# Side-chain substitutions in a minibinder against a ferredoxin-type protein

The target is a 2Fe-2S ferredoxin-type domain-containing protein from Silvanigrellales.

Target sequence: MEKIPSAEILSKSVKITVLNKLGKTIDEFDMRAGTNLWVFLRKRGLPIGAACSGVGVCGACHVKVISSDMNSISEKNDFEKETLIKNQKSEKERLACLCRVFSDIKIQADYW

Starting binder sequence: SSPDDEEKKKIIKKIMKIVKKYSKNPEIRKYGKAVRKLLKDNDISKIPLEVIQNWLDIAELLADMVDKEEAEASS

A model of the two together, with the target as the first chain:
């Protein structure tokens, strides 16, 4: 088993691929590695939910992560899990406002 | 309070400094209000340190975007 930990983020960019519910790429952009996904989605003008302004309690920023390698996205903690449950979102989804991205990912939402 | 709770308080102070400095921006004002409301409604000990660190990241990114907009408007 080969495990080479990617323990270091050094001012790198990561690529975010944005898919609609049909699986079609509708945007693709770079963001600063290790930083907040939601802010960059809003900067792109995508209609990402913002009811709680990114503090993580409303569930409006829910997205599906279609592809990611191990350690590409910050782990889902109990706070995020609770928010998803309380707002009737799938436990398989992520809240973009609570995600830090460390390597390239593909995300999808039905409301884009 | 625990050592993590003290670190959380330090980070929240940093967030509120940013919110105050950029208070003319409506999105940053709304963000600051949302953070304050959540802290009023919830025990800080139940909010993971990583979540509060993420709030700072958002505040810093929003401030950077305001600074960029001001720089572009000046050119």
């Amino acid at each position: 088993m080969e495990k080479i930990p990617s323990a270091e983020i050094l001012s790198k960019s990561v690529k975010i691929t944005v898919l609609n519910k049909l699986g079609k790429t509708i945007d693709e952009f770079d963001m600063r590695a290790g930083t907040n996904l939601w802010v960059f989605l809003r900067k792109r003008g995508l209609p990402i939910g913002a009811a709680c302004s990114g503090v993580g309690v409303c569930g409006a920023c829910h997205v599906k992560v279609i592809s990611s390698d191990m350690n590409s996205i910050s782990e889902k903690n109990d706070f995020e899990k609770e928010t998803l449950i309380k707002n009737q979102k799938s436990e398989k989804e992520r809240l973009a406002c609570l995600c830090r991205v460390f390597s390239d990912i593909k995300i999808q939402a039905d409301y884009w | 309070s625990s050592p993590d709770d003290e670190e959380k308080k330090k980070i929240i102070k940093k967030i509120m400094k940013i919110v105050k400095k950029y208070s003319k921006n409506p999105e940053i004002r709304k963000y600051g209000k949302a953070v304050r409301k959540l802290l009023k409604d919830n025990d800080i000990s139940k909010i993971p340190l990583e979540v509060i660190q993420n709030w700072l990241d958002i505040a810093e990114l929003l401030a950077d975007m305001v600074d960029k907009e001001e720089a572009e408007a000046s050119s």

All structures and binding outcomes described here are computed predictions, not measurements.

## Round 1: V51Y, D57S and I58L

In the starting binder's third helix, V51 rests against target F79, D57 contacts target T35 and hydrogen-bonds to the target N36 backbone, and I58 meets target N36, W38, V39 and G54. Together, the substitutions are predicted to impair binding, so the starting design remains the running best.

Y51 gains hydrogen bonds to target T83 and the target G56 backbone, but S57 has no steady partner and L58 misses target W38. Binder N54 also loses its bond to target N36. The losses around N36 may outweigh the tyrosine's gains.

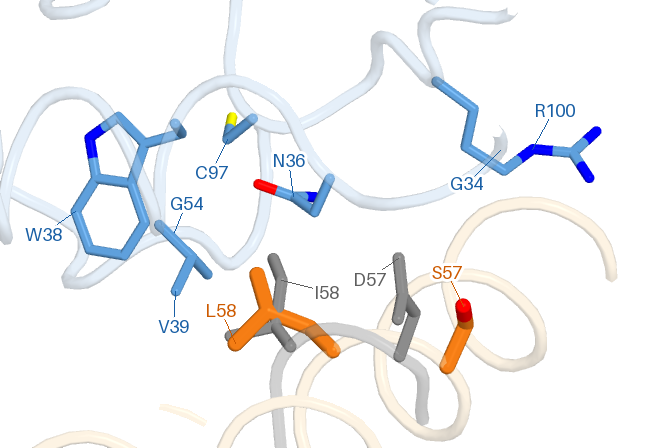
I58L and D57S near target N36, W38, V39 and G54, with old side chains in gray, new ones in orange and target residues in blue. Dashes in these pictures mark polar contacts in a single prediction; only those that persist from model to model count as bonds in the text.

## Round 2: Y31H

Binder Y31, in helix 2, lies against target loop residues S53 and V55. Histidine is predicted to be beneficial, and Y31H enters the running best.

H31 trades those contacts for a hydrogen bond to the target S53 backbone. Its smaller ring probably places a polar nitrogen at a suitable distance from the loop.

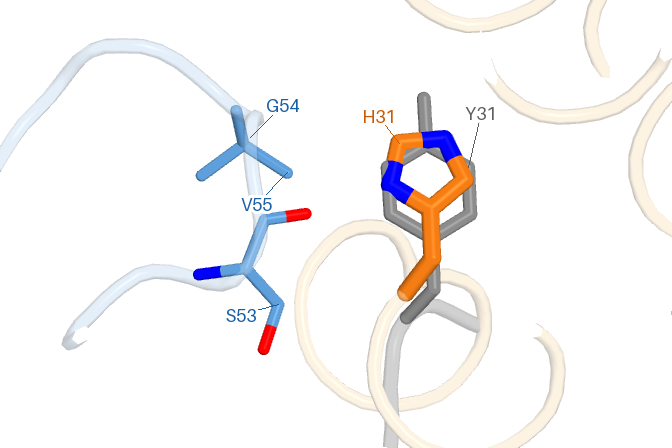
Y31H beside target S53, G54 and V55.

## Round 3: V35Q

Binder V35, in helix 2, only grazes target V55. The substitution is predicted to be neutral and is not kept.

Glutamine makes equally marginal contact, which suggests that its extra length and amide find nothing useful here.

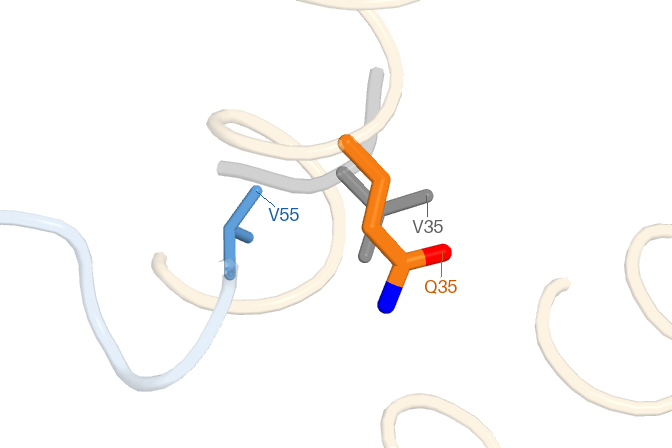
V35Q near target V55.

## Round 4: L61F

In helix 3, binder L61 touches target T35, N36, V39 and F40. Predicted binding is essentially unchanged by phenylalanine, and the running best retains leucine.

The ring lies against target helix residues W38, V39, R42 and K43. Binder E27, K30 and H31 gain contacts with the target loop, while binder I58 loses target V39. These changes appear to balance.

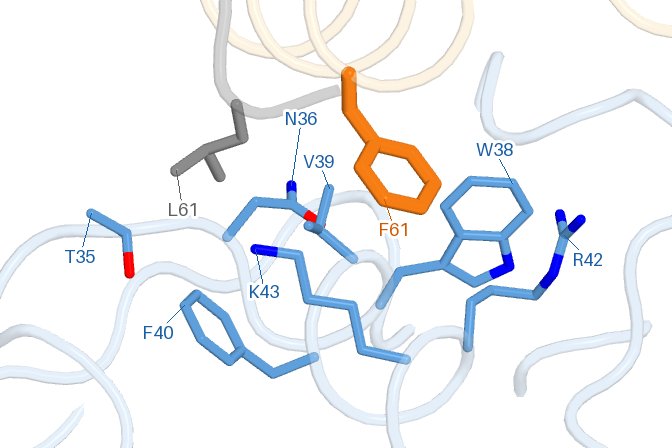
L61F among target N36, W38, V39, F40, R42 and K43.

## Round 5: E50R, N54S and I58S

Along binder helix 3, E50 skims target S74 and N77, while N54 hydrogen-bonds to target N36 and the target C97 backbone and touches target L98. Binder I58 sits against target N36, W38, V39 and G54. The combination is predicted to destabilize the complex and is discarded.

R50 remains peripheral, and both serines scarcely reach the former partners. Serine is probably too short for these central positions, although the individual effects are not separated.

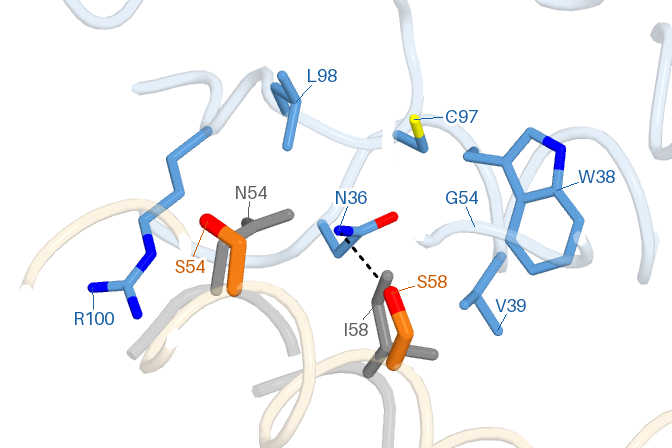
I58S and N54S facing target N36, W38, V39, C97 and L98.

## Round 6: E27V

Binder E27, in helix 2, forms a salt bridge with target R42. Replacing it with valine is predicted to be neutral, and E27 stays.

V27 makes little contact with the arginine. The bridge seems to contribute little in this design, perhaps because pairing the charges scarcely repays the cost of removing their water.

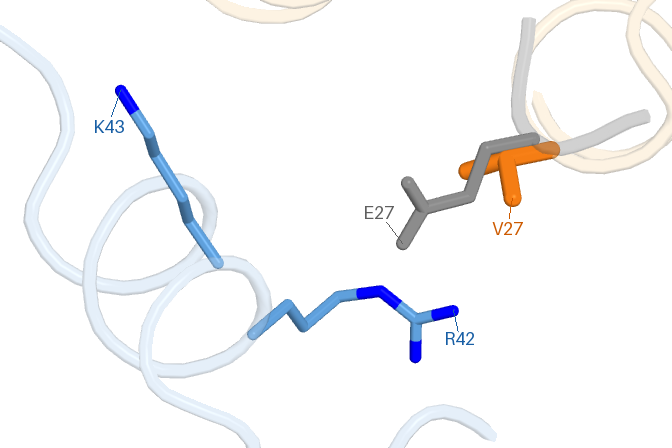
E27V near target R42 and K43.

## Round 7: H31R

Binder H31 hydrogen-bonds to the target S53 backbone. Arginine here is predicted to be deleterious, so the running best keeps histidine.

R31 bonds to the backbone of target S53 and G54 and leans on S53, but binder I58 loses contact with target G54. The added bonding may not compensate for ordering a long, flexible side chain and disturbing its neighbor.

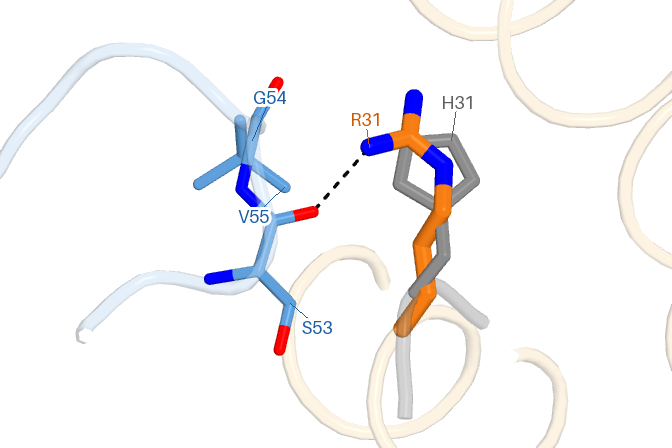
H31R alongside target S53, G54 and V55.

## Round 8: E50H, N54I and W55L

In binder helix 3, E50 lies loosely near target S74 and N77, and N54 engages target N36, C97 and L98. Binder W55 covers target V55 and hydrogen-bonds to its backbone. This set is predicted to impair binding and is dropped.

H50 is marginal. I54 and L55 still touch target L98 and V55, respectively, but their aliphatic side chains cannot form hydrogen bonds. Losing those bonds is a plausible cause, though binder L38 also parts from target V57.

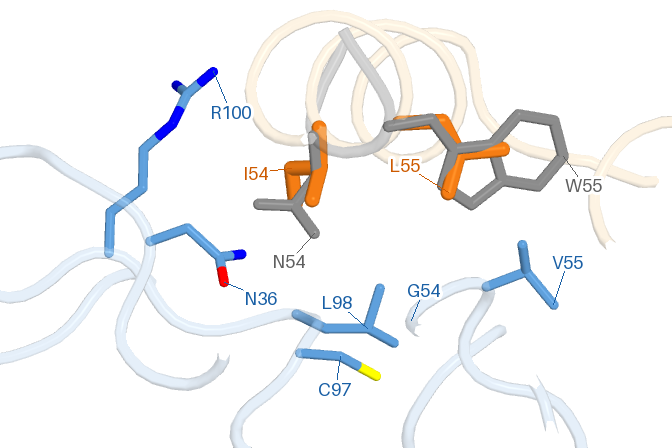
N54I and W55L with target N36, V55, C97 and L98.

## Round 9: L38V, Q53L and L61F

Binder L38, in helix 2, contacts target V57. In binder helix 3, Q53 bonds through its backbone to target R100, and L61 touches target T35, N36, V39 and F40. The substitutions are predicted to stabilize the complex, and all three join the running best.

V38 meets target F79, L53 preserves the backbone bond, and F61 lies across target W38, V39, R42 and K43. The binder E27 backbone now bonds to target S53, and binder K30 rests against target C52 and S53. Because L61F alone is neutral in round 4, the gain probably requires at least one of the other substitutions, possibly acting with the ring.

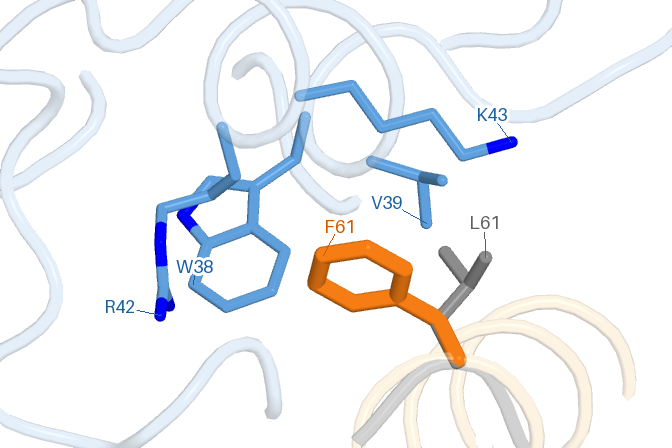
L61F against target W38, V39, R42 and K43, with the old binder superimposed on the new pose.

## Round 10: H31E, A34G and E50F

In the running best, binder H31 bonds to the target S53 backbone and, like binder A34, touches target V55. Binder E50 now forms a salt bridge with target R100. The predicted effect is deleterious, and none of the three is retained.

E31 keeps target V55 but loses the hydrogen bond, and G34 hardly reaches the target. F50 contacts target S74, L98 and R100, yet the salt bridge disappears, as do the bonds from binder L53 and N54 to R100. Lost polar contacts and glycine's poor helix propensity could both contribute.

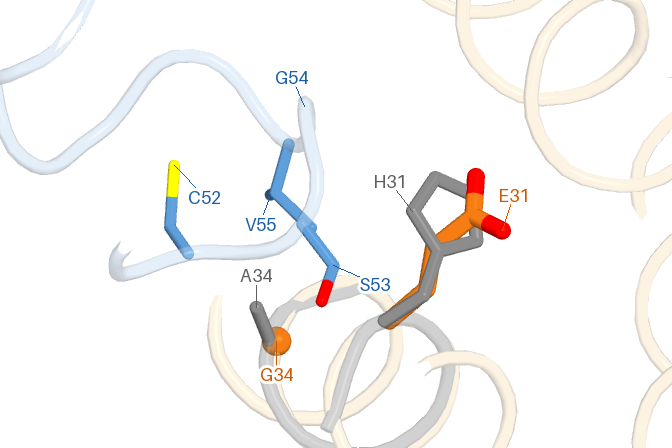
H31E and A34G beside target C52, S53, G54 and V55.

## Round 11: E27Y, K30L and V38W

Along binder helix 2, E27 pairs with target R42 and bonds through its backbone to target S53, K30 contacts target C52 and S53, and V38 meets target F79. These substitutions are predicted to destabilize the complex severely, leaving the running best unchanged.

The new residues keep those contacts except for the salt bridge. Elsewhere, binder I47 replaces P48 against target F79, and binder V51 and L53 lose target L98 and R100, respectively. Bulky tryptophan may disturb this region, but the contacts do not clearly explain so large a penalty.

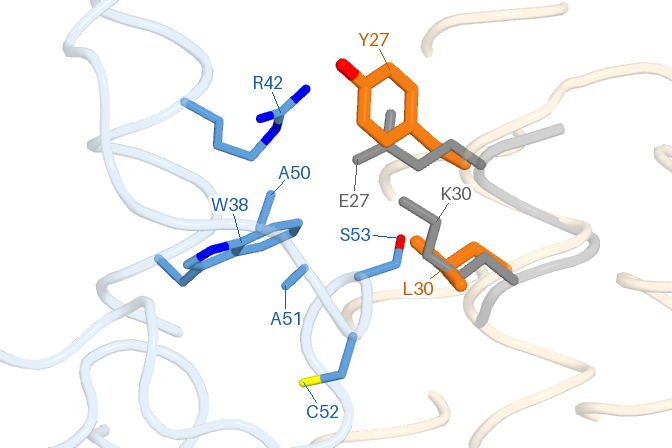
K30L and E27Y near target W38, R42, C52 and S53.

## Round 12: K30R

Binder K30 lies along target C52 and S53. Arginine is predicted to leave binding about the same, and lysine is retained.

R30 only brushes target A51, C52 and S53, so the lysine's close fit appears dispensable.

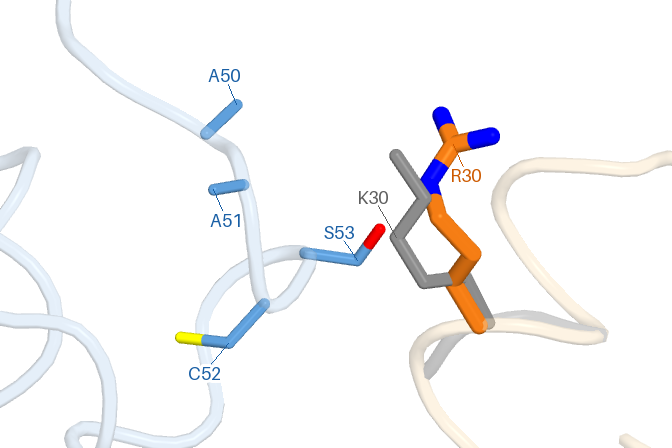
K30R beside target A50, A51, C52 and S53.

## Round 13: L62Y

Binder L62, in helix 3, makes only glancing contact with target W38, R42 and S53. Tyrosine is predicted to be strongly deleterious and is not adopted.

Y62 presses against target W38, while binder E27 loses its backbone bond to target S53 and binder K30 leaves target C52 and S53. The larger side chain may wedge helix 2 away from the loop. A position with little contact need not have room to spare.

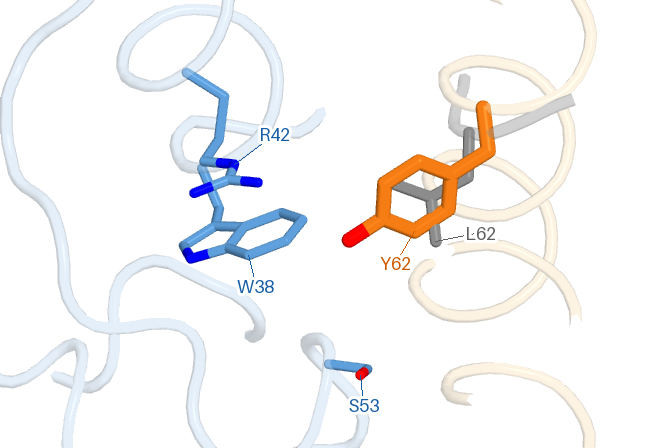
L62Y among target W38, R42 and S53.

## Round 14: H31L

Binder H31 combines a hydrogen bond to the target S53 backbone with contact to target V55. Leucine is predicted to impair binding, so histidine stays.

L31 touches target S53 without bonding to it, and binder K30 loses contact with that serine. A moderately sized side chain without a polar group seems insufficient here.

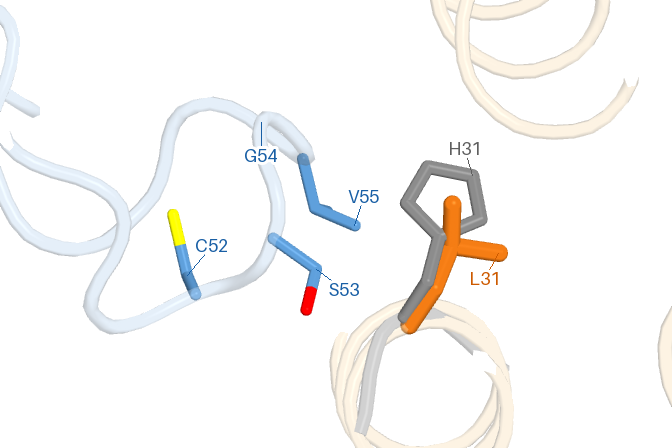
H31L facing target C52, S53, G54 and V55.

## Round 15: E27Q, V38W and F61D

Binder E27 engages target R42 and S53, binder V38 touches target F79, and binder F61 covers target W38, V39, R42 and K43. A large destabilization of the complex is predicted, and the running best stands.

Q27 retains only faint contacts, and binder W38 meets target V55. D61 forms a salt bridge with target R32, bonds to the target N36 backbone and touches target V39. Binder K30 and H31 lose loop contacts. The new polar interactions apparently cannot offset the combined losses on the target's helix and loop.

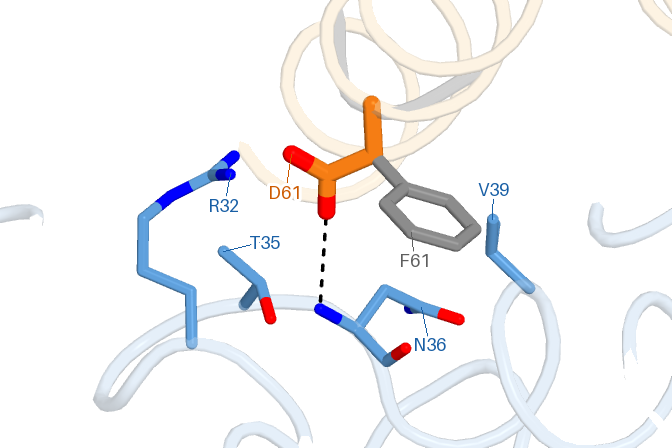
F61D near target R32, T35, N36 and V39, with the old binder overlaid on the new pose.

## Round 16: H31Y

This substitution restores the starting residue where binder H31 contacts target V55 and bonds to the target S53 backbone. The reversion is predicted to be deleterious and is set aside.

Y31 rests against target S53 and V55 without the hydrogen bond. Binder K30 gains a bond to the target A50 backbone but leaves target C52 and S53, and binder E27 loses its bond to S53. As in round 2, the smaller polar ring appears to fit better.

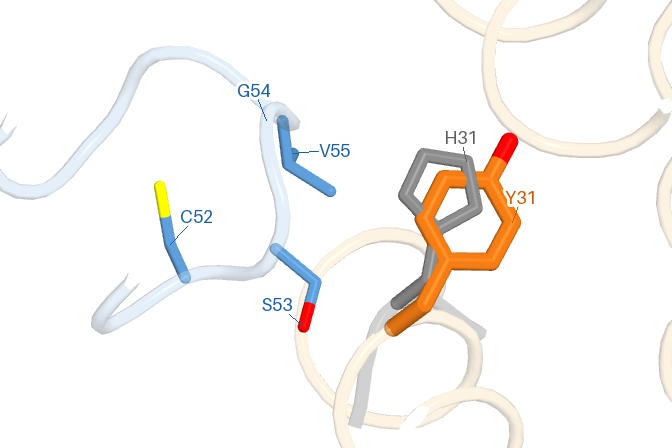
H31Y next to target C52, S53, G54 and V55.

## Round 17: E27R, E50K and F61M

Binder E27 and E50 form salt bridges with target R42 and R100, respectively, while binder F61 lies on target W38, V39, R42 and K43. The combination is predicted to impair binding greatly and is not carried forward.

The binder shifts on the target. R27 brings positive charge close to target R42, K50 merely skims target N77, and M61 moves to target T35, N36, V39 and F40. Binder V38 and D57 gain contacts, but binder K30 and H31 lose some. Charge reversal near the target's arginines and removal of the ring may both contribute.

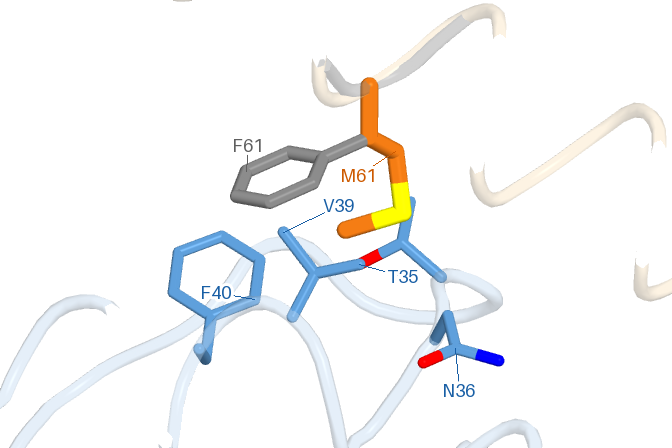
F61M near target T35, N36, V39 and F40, with the old binder aligned to the new pose.

## What the predictions favor

The best design overall comes from round 9 and carries Y31H, L38V, Q53L and L61F. Together, these are predicted to improve binding greatly over the starting design, and the interface is modelled with confidence.

Final binder sequence: SSPDDEEKKKIIKKIMKIVKKYSKNPEIRKHGKAVRKVLKDNDISKIPLEVILNWLDIAEFLADMVDKEEAEASS

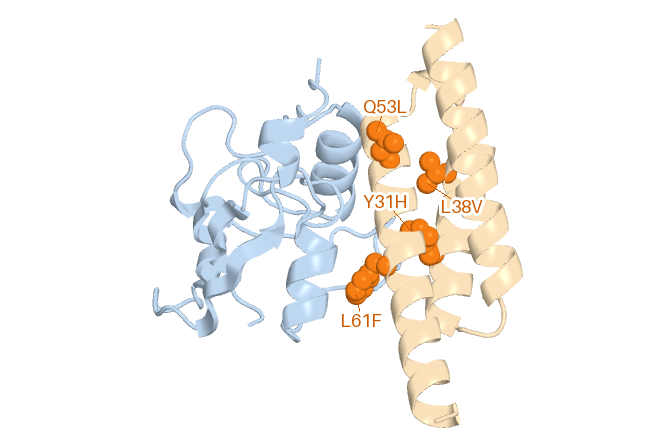
The whole final complex, with the target in pale blue, the binder in pale orange and side chains that differ from the start as orange spheres.

Against the target loop from C52 to V55, the predictions most clearly favor histidine at binder position 31. Tyrosine, arginine and leucine each fare worse, suggesting a need for both compactness and hydrogen bonding. Binder A34, V35 and W55 supply nonpolar surface around target V55, and the tryptophan also bonds to its backbone.

Along binder helix 3, the favored arrangement has an amide at position 54 for target N36 and R100, isoleucine at 58 beside target W38, and phenylalanine at 61 across the target helix. Small nonpolar binder residues V38, P48 and V51 surround target F79. Acidic binder residues complement the target's arginines, with E27 facing R42 and E50 and D57 facing R100, which also bonds to the binder L53 backbone. These preferences are less certain because they rest mainly on modelled contacts and combined substitutions. Alone, L61F and E27V are predicted to be neutral where tested, as are V35Q and K30R.

The predictions argue strongly against tyrosine at binder position 62. They also disfavor combinations that put tryptophan at 38, remove the hydrogen bonding at 54 and 55, shrink 58 to serine, or place positive charges opposite the target's arginines.